# Side-chain substitutions at a nanobody interface with a tape measure protein

The target was a tape measure protein from unclassified Caudoviricetes.

Target sequence: MKVVKVVINVASTLFDLSDKALEKYSKLSGIPEYYLDARRISRHCPHLVRIVEEMGVEADTEDTALVIEEVKGDRYHILSTKEGVEYVITPEIVENIKWVRAI

Starting nanobody: QVQLQESGGGLVQAGGSLRLSCAASGITYPTLGTAWYRQTPGKQRERIAIIALYGSTYYVDSVKGRFTISRDDAKNTMYLQMNSLIPEDTAVYYCNLDLFINLRPEEFWGRGTQVTVSS

Folding the sequences together gives this model.
């Protein structure tokens, strides 16, 4: 079964990366830093995952709390509360709801 | 109806340990994540520990290394193991549960349990 590492923010703020993390992403990806927007980086990007694993808290801004969730399968979606706390889900969460049969 | 019940609070000497439990009932929707908060009088609730759907944890610096969040999905119960307690840990502790309802997170809260750490 394929496992995908997904970077999320579990603090009550919008997803973001520290300046040091963005600089490292620029070097790894070859994309100049001024073109980068942390919120547009794929959350399963190997460079992003590596940065968060290696830098730990140095990848955080003052306000974020970045963690890596390991999901099984090849698809995911990121939910956010109104305060910005994120959860990663997969299609099986929809399969776990209870359907009421009308007929 | 979803109900959360904290237990395990009380009075403990500095350096001691407590284990808080949060038993959930009425859960008919998938769980997204669980967290412990604490609140001292006159301050806003502070999120101190979270465990996400696939097991990733986060702790605020003031409790990191001393507190451990865990869950037992079979019992619908979340725990907070609190070691090396200090008087500054004195607070009302709340459990929080987010469920996946109508394609979005919906938060639920317990009543809280008092933890008092004497010097």
């Amino acid at each position: 079964m394929k496992v995908v590492k997904v970077v999320i923010n579990v603090a009550s703020t919008l997803f973001d990366l520290s300046d040091k993390a963005l600089e490292k992403y620029s070097k790894l990806s070859g994309i100049p830093e001024y073109y980068l927007d942390a919120r547009r980086i794929s959350r399963h990007c190997p460079h992003l995952v590596r940065i968060v694993e290696e830098m730990g808290v140095e990848a955080d801004t003052e306000d974020t709390a970045l963690v890596i969730e390991e999901v099984k399968g090849d698809r995911y979606h990121i939910l956010s509360t109104k305060e910005g706390v994120e959860y990663v889900i997969t299609p099986e969460i929809v399969e776990n709801i209870k359907w009421v049969r009308a007929i | 109806q979803v109900q959360l019940q904290e237990s395990g609070g009380g009075l403990v000497q500095a350096g001691g340990s407590l284990r808080l439990s949060c038993a959930a009932s009425g859960i008919t929707y998938p769980t997204l994540g669980t967290a412990w908060y604490r609140q001292t009088p006159g301050k806003q609730r502070e999120r101190i520990a979270i465990i996400a759907l696939y097991g990733s944890t986060y702790y605020v610096d003031s409790v990191k290394g001393r507190f451990t969040i865990s869950r037992d999905d079979a019992k619908n119960t979340m725990y907070l193991q609190m070691n090396s307690l200090i008087p500054e840990d004195t607070a009302v502790y709340y459990c929080n549960l987010d469920l996946f309802i109508n394609l979005r997170p919906e938060e639920f809260w317990g009543r809280g349990t008092q933890v008092t750490v004497s010097s």

All structures and binding outcomes here are a model's in silico predictions, not measurements.

## CDR2 and the surface around target Glu69 and Tyr87

The first step introduced Tyr54→Asn/Ser56→His/Pro105→Arg into the nanobody (numbered sequentially). In CDR2, Tyr54 and Ser56 hydrogen-bonded to target Glu69, and Tyr54 also lay against target Val71 and Val88. Pro105, in CDR3, touched target Leu79 and Thr81. Predicted binding was greatly reduced, and the starting design remained the current lead. No reliable bound structure emerged, and no single substitution could be blamed.

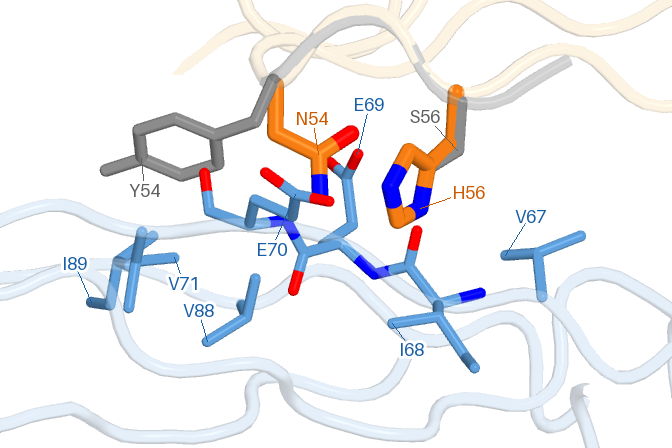
Tyr54→Asn/Ser56→His laid onto the earlier pose near target Glu69 and Val88, with old side chains gray, new ones orange and target residues blue. Dashes in these pictures mark polar contacts in a single prediction; a bond that most other predictions lack is treated as absent in the text.

Gly33→Ile/Ile50→Leu/Thr57→Arg came next. Gly33 in CDR1 grazed target Tyr87, while in CDR2, Ile50 rested on target Val10 and Thr57 scarcely reached target Val67. The combination was predicted to be neutral and was not kept. Ile33 met target Val85 and Leu50 retained target Val10, but binder Asp98 lost its hydrogen bond to target Tyr87, so gains and losses may have cancelled.

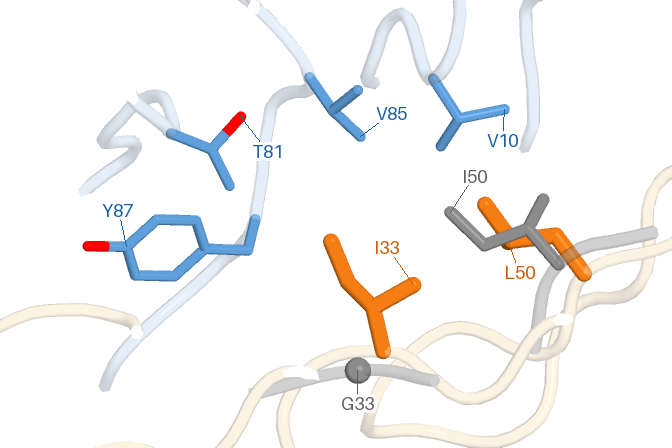
Ile50→Leu/Gly33→Ile beside target Val10, Val85 and Tyr87.

In Leu32→Ile/Ser56→Asp/Tyr58→Phe, the serine changed together with a CDR1 leucine touching target Leu79 and Tyr87 and a CDR2 tyrosine touching target Val10 and Ala65. The calculation strongly disfavored this variant and could not place it reliably. Aspartate may have been repelled by target Glu69, although its effect was not isolated.

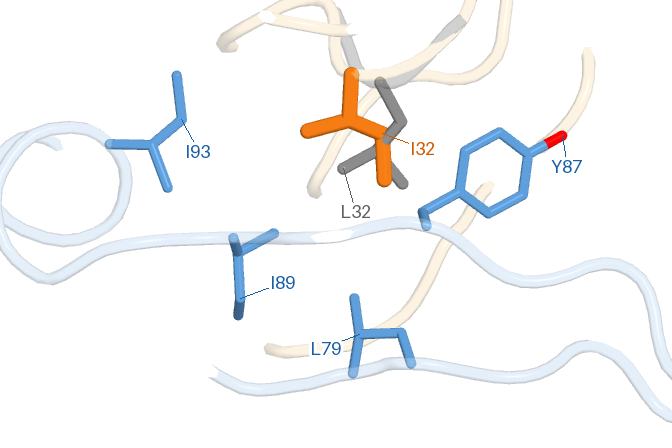
Leu32→Ile among target Leu79, Tyr87, Ile89 and Ile93.

Tyr54→Phe removed only the hydroxyl from a residue that hydrogen-bonded to target Thr90. Predicted binding was essentially unchanged, and tyrosine stayed. The bond disappeared, but the ring still covered target Glu69, Val71 and Val88, suggesting that the hydroxyl contributed little.

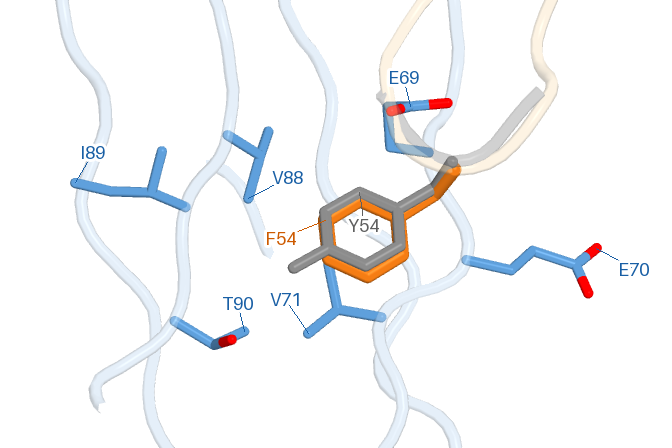
Tyr54→Phe with target Glu69, Val71, Val88 and Thr90.

Tyr54→Gly removed the whole side chain from that patch. This variant was a poorer predicted binder, with no dependable placement. Given the phenylalanine result, lost ring packing was a likely cause, though glycine may also have loosened the loop.

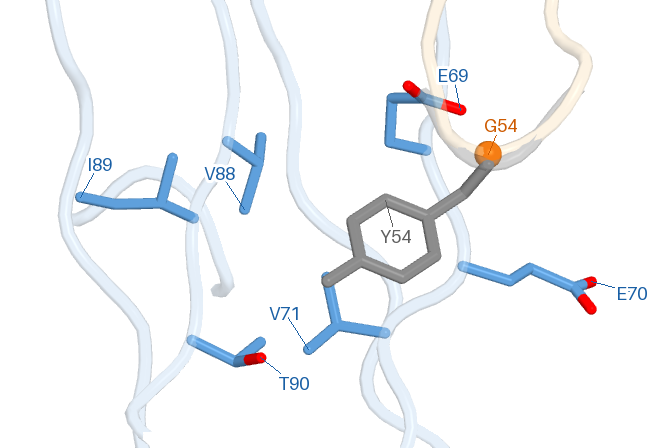
Tyr54→Gly facing target Glu69, Val71 and Val88.

Ser56→Glu replaced a small residue that touched target Val67 and hydrogen-bonded to target Glu69 and the backbone of target Ile68. It was predicted to destabilize the complex. Glu56 touched target Glu69 without these bonds, and binder Leu53 and Tyr54 lost their backbone bonds to that residue. A longer, like-charged side chain probably displaced the loop from the target strand.

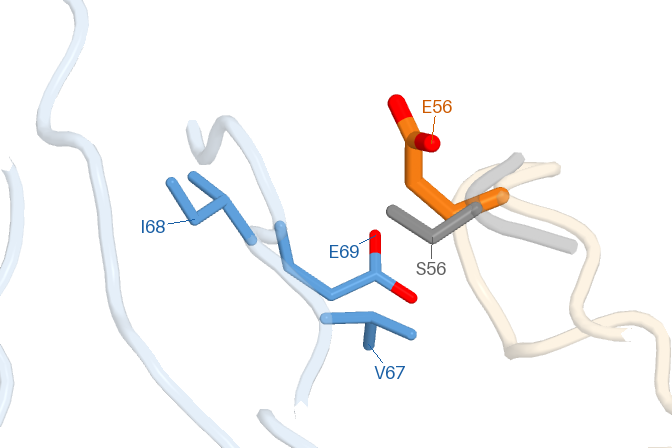
Ser56→Glu alongside target Val67, Ile68 and Glu69.

Ile50→His exchanged the aliphatic contact with target Val10 for a polar ring. The calculation was indifferent, and the current lead stood. His50 kept that contact and reached target Tyr87; the added packing perhaps only offset the cost of burying a polar group.

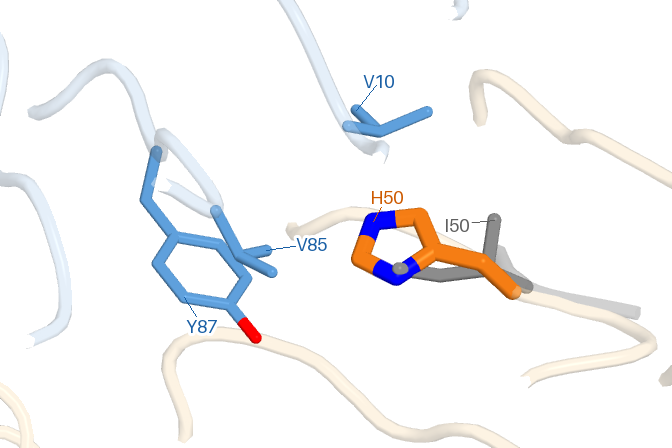
Ile50→His near target Val10, Val85 and Tyr87.

Leu32→Phe/Tyr54→Ser/Asp98→Glu altered all three loops. Leu32 and the CDR3 residue Asp98 both contacted target Tyr87, the latter through a hydrogen bond, while Tyr54 covered target Val71 and Val88. The set was predicted to be strongly deleterious and yielded no credible complex. Loss of the ring at position 54 plausibly contributed, but so might either other substitution.

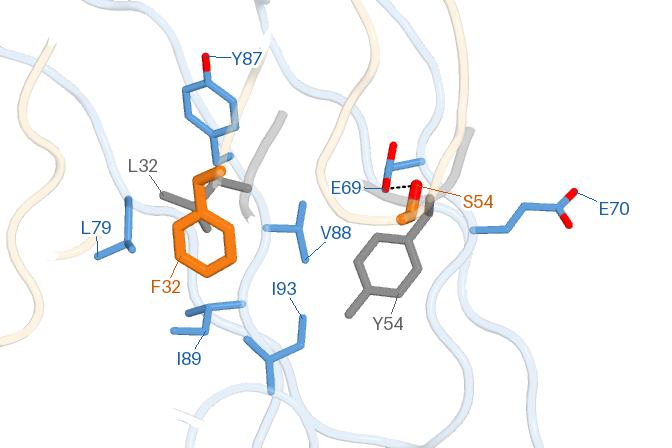
Tyr54→Ser/Leu32→Phe with target Glu69, Leu79, Tyr87 and Val88.

Ala52→Val enlarged a CDR2 side chain that rested on target Glu69. Predicted binding improved, and the variant became the current lead. Val52 touched both Glu69 and Tyr87 of the target, and binder Tyr58 gained target Val67. The two added methyl groups probably filled spare space between the target strands.

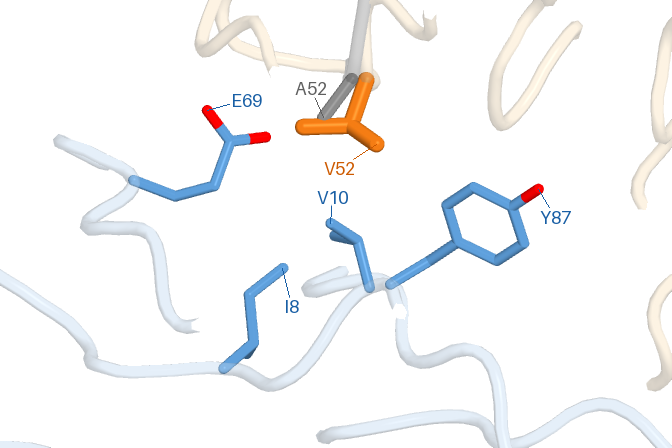
Ala52→Val amid target Ile8, Val10, Glu69 and Tyr87.

## CDR2 between the target strand and the Ile93 helix

Leu53→Tyr changed a residue whose main contact was a backbone hydrogen bond to target Glu69. It was predicted to be beneficial and joined Val52 in the current lead. Tyr53 kept the bond and leaned on Ile93 in a target helix. Binder Tyr54 meanwhile traded target Val88 for Glu70 and Lys72. Covering the hydrophobic isoleucine with a broad ring was a plausible source of the gain.

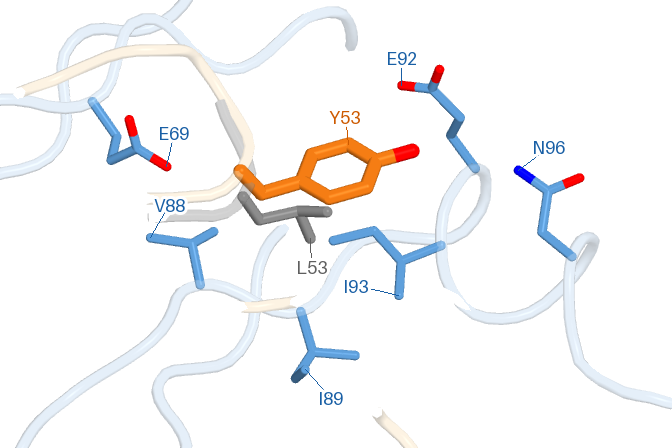
Leu53→Tyr near target Glu69, Ile93 and Asn96.

Tyr54→Phe was then repeated in this background, where the tyrosine spanned target Glu69 to Lys72 and hydrogen-bonded to target Thr90 and Glu92. Predicted binding stayed about the same, and tyrosine was retained. Phenylalanine lost both bonds and the contact with target Lys72 but reached target Val88 and Ile93, again implying that the ring mattered more than its hydroxyl.

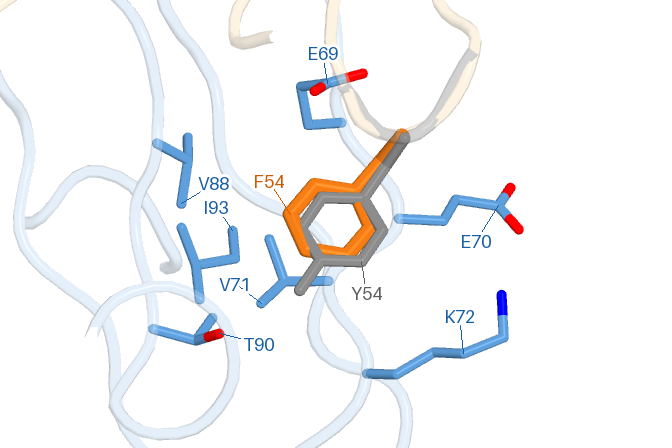
Tyr54→Phe with target Glu69, Lys72, Thr90 and Ile93.

Tyr53→Gln put a flexible amide in place of the ring lying on target Ile93. The calculation disfavored it. Gln53 only skimmed the target, and binder Tyr54 lost its packing against target Lys72 and Thr90. The ring at position 53 therefore seemed both to cover the helix and to steady its neighbor.

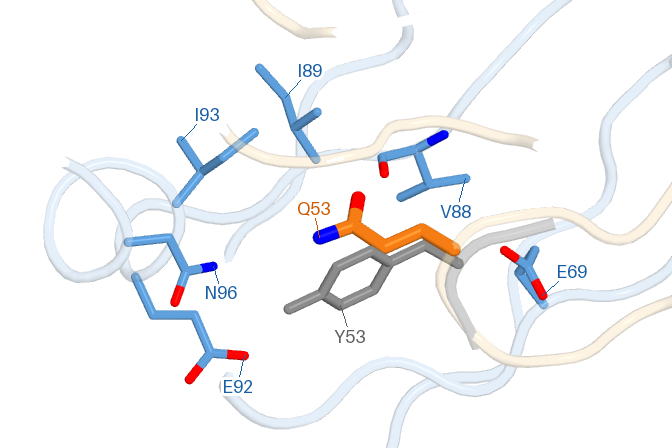
Tyr53→Gln beside target Glu69, Val88, Ile89 and Ile93.

Ser56→Tyr introduced a ring where serine hydrogen-bonded to target Ile68 and Glu69. The result was a much poorer predicted binder. Tyr56 retained only the contact with target Val67, binder Gly55 lost its backbone bond to target Glu69, and binder Glu107 approached the like-charged target Glu83. Since uncharged tyrosine was disfavored as well as glutamate, bulk was the likely shared problem.

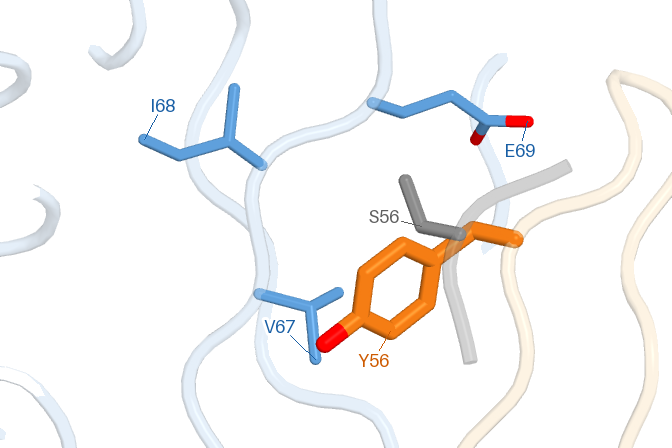
Ser56→Tyr alongside target Val67, Ile68 and Glu69.

## CDR3 and its neighboring loops around target Leu79 and Ile89

The next step combined Leu32→Phe/Tyr54→Trp/Leu103→Phe. Leu32 touched target Tyr87, Ile89 and Ile93, Tyr54 lay along target Glu69 to Lys72, and Leu103 in CDR3 brushed target Leu79. Predicted binding fell sharply, leaving no trustworthy bound arrangement. Three larger side chains may have crowded the interface, but their effects could not be separated.

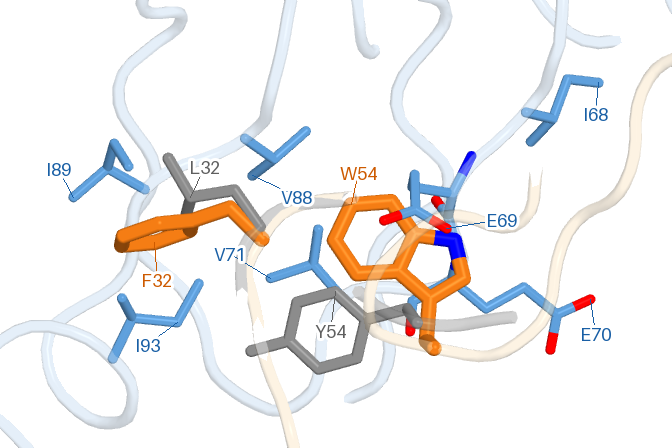
Tyr54→Trp/Leu32→Phe laid onto the earlier pose near target Glu69, Val71, Ile89 and Ile93.

Arg104→Glu reversed the charge of a CDR3 residue in marginal contact with target Leu79. The substitution was predicted to be neutral and was not carried forward. Glu104 made no persistent contact, consistent with a position peripheral to the interface.

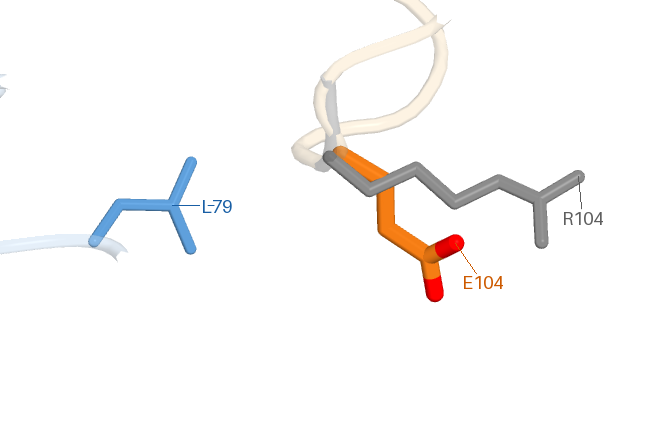
Arg104→Glu near target Leu79.

Tyr54→Gln replaced the ring along target Glu69 to Lys72, and its bonds to target Thr90 and Glu92, with an amide. It was predicted to destabilize the complex severely. Gln54 made only a hydrogen bond to the backbone of target Val88, and contacts shifted elsewhere, with binder Pro30 leaving target Asn96 and binder Ile50 leaving target Val10. Hydrogen bonding apparently could not replace aromatic packing.

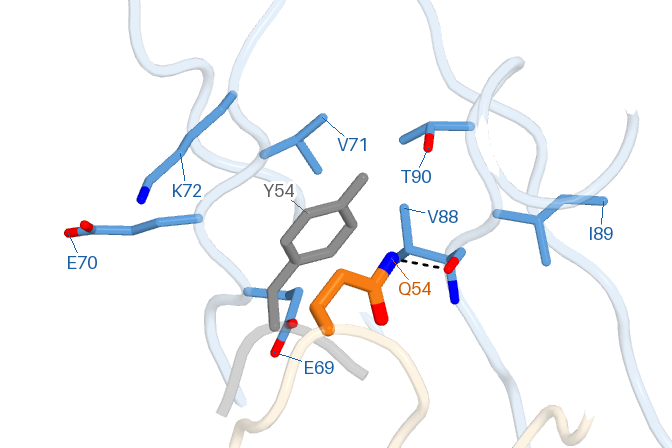
Tyr54→Gln with target Glu69, Lys72, Val88 and Thr90.

Ser56→Ala/Tyr58→Asn/Phe100→Leu reduced three side chains. Ser56 bonded to target Ile68 and Glu69, Tyr58 covered target Val10, Ala65 and Val67, and Phe100 in CDR3 touched target Leu79, Ile89, Ile93, Val94 and Ile97. This variant was a better predicted binder and became the current lead. Ala56 sat against target Val67 and Glu69 with its backbone bond intact, Asn58 kept only target Val10, Leu100 kept only target Ile89, and binder Tyr54 gained target Ile93. Smaller residues may have let the loops settle, but the mostly diminished contacts did not explain the gain, and no one substitution could be credited.

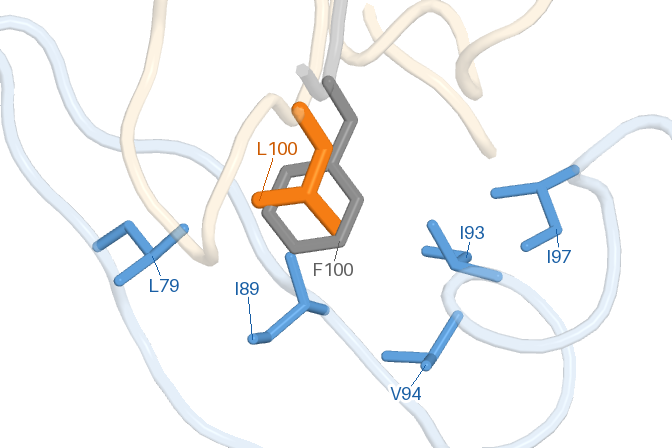
Phe100→Leu among target Leu79, Ile89, Ile93, Val94 and Ile97.

Leu100→Glu placed a carboxylate where leucine touched target Ile89. Predicted binding was greatly reduced, and leucine was kept. No reliable complex was obtained, probably because burying a charge among aliphatic side chains costs hydration without providing a polar partner.

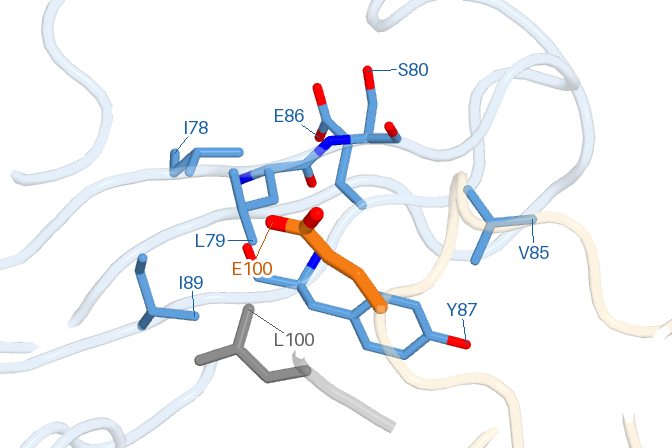
Leu100→Glu laid onto the earlier pose near target Leu79, Tyr87 and Ile89.

## The interface as a whole

The best design carried Ala52→Val/Leu53→Tyr/Ser56→Ala/Tyr58→Asn/Phe100→Leu. It was a far better predicted binder than the starting nanobody, with a confidently modelled interface.

Final nanobody: QVQLQESGGGLVQAGGSLRLSCAASGITYPTLGTAWYRQTPGKQRERIAIIVYYGATNYVDSVKGRFTISRDDAKNTMYLQMNSLIPEDTAVYYCNLDLLINLRPEEFWGRGTQVTVSS

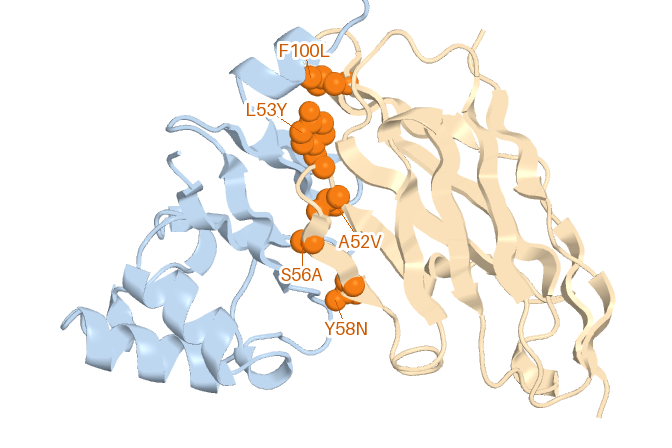
The whole final complex, with the target pale blue, the binder pale orange and side chains that differ from the start as orange spheres.

The predictions favored a CDR2 whose backbone, from positions 53 to 56, hydrogen-bonded to target Glu69. Around this anchor they preferred valine at 52, reaching target Tyr87; tyrosine at 53, over target Ile93; tyrosine or phenylalanine at 54; and a small residue, serine or alanine, at 56. Binder position 100 suited a hydrophobic side chain against target Ile89, although Ala56, Asn58 and Leu100 were favored only as a set. Binder Leu32 and Asp98 met target Tyr87, and binder Pro105 met target Leu79, but none was varied alone. Positions 50 and 104 tolerated the substitutions tried.

The calculations argued against glutamate or a bulky ring at 56, glutamine at 53, loss of the ring at 54, and a negative charge at 100.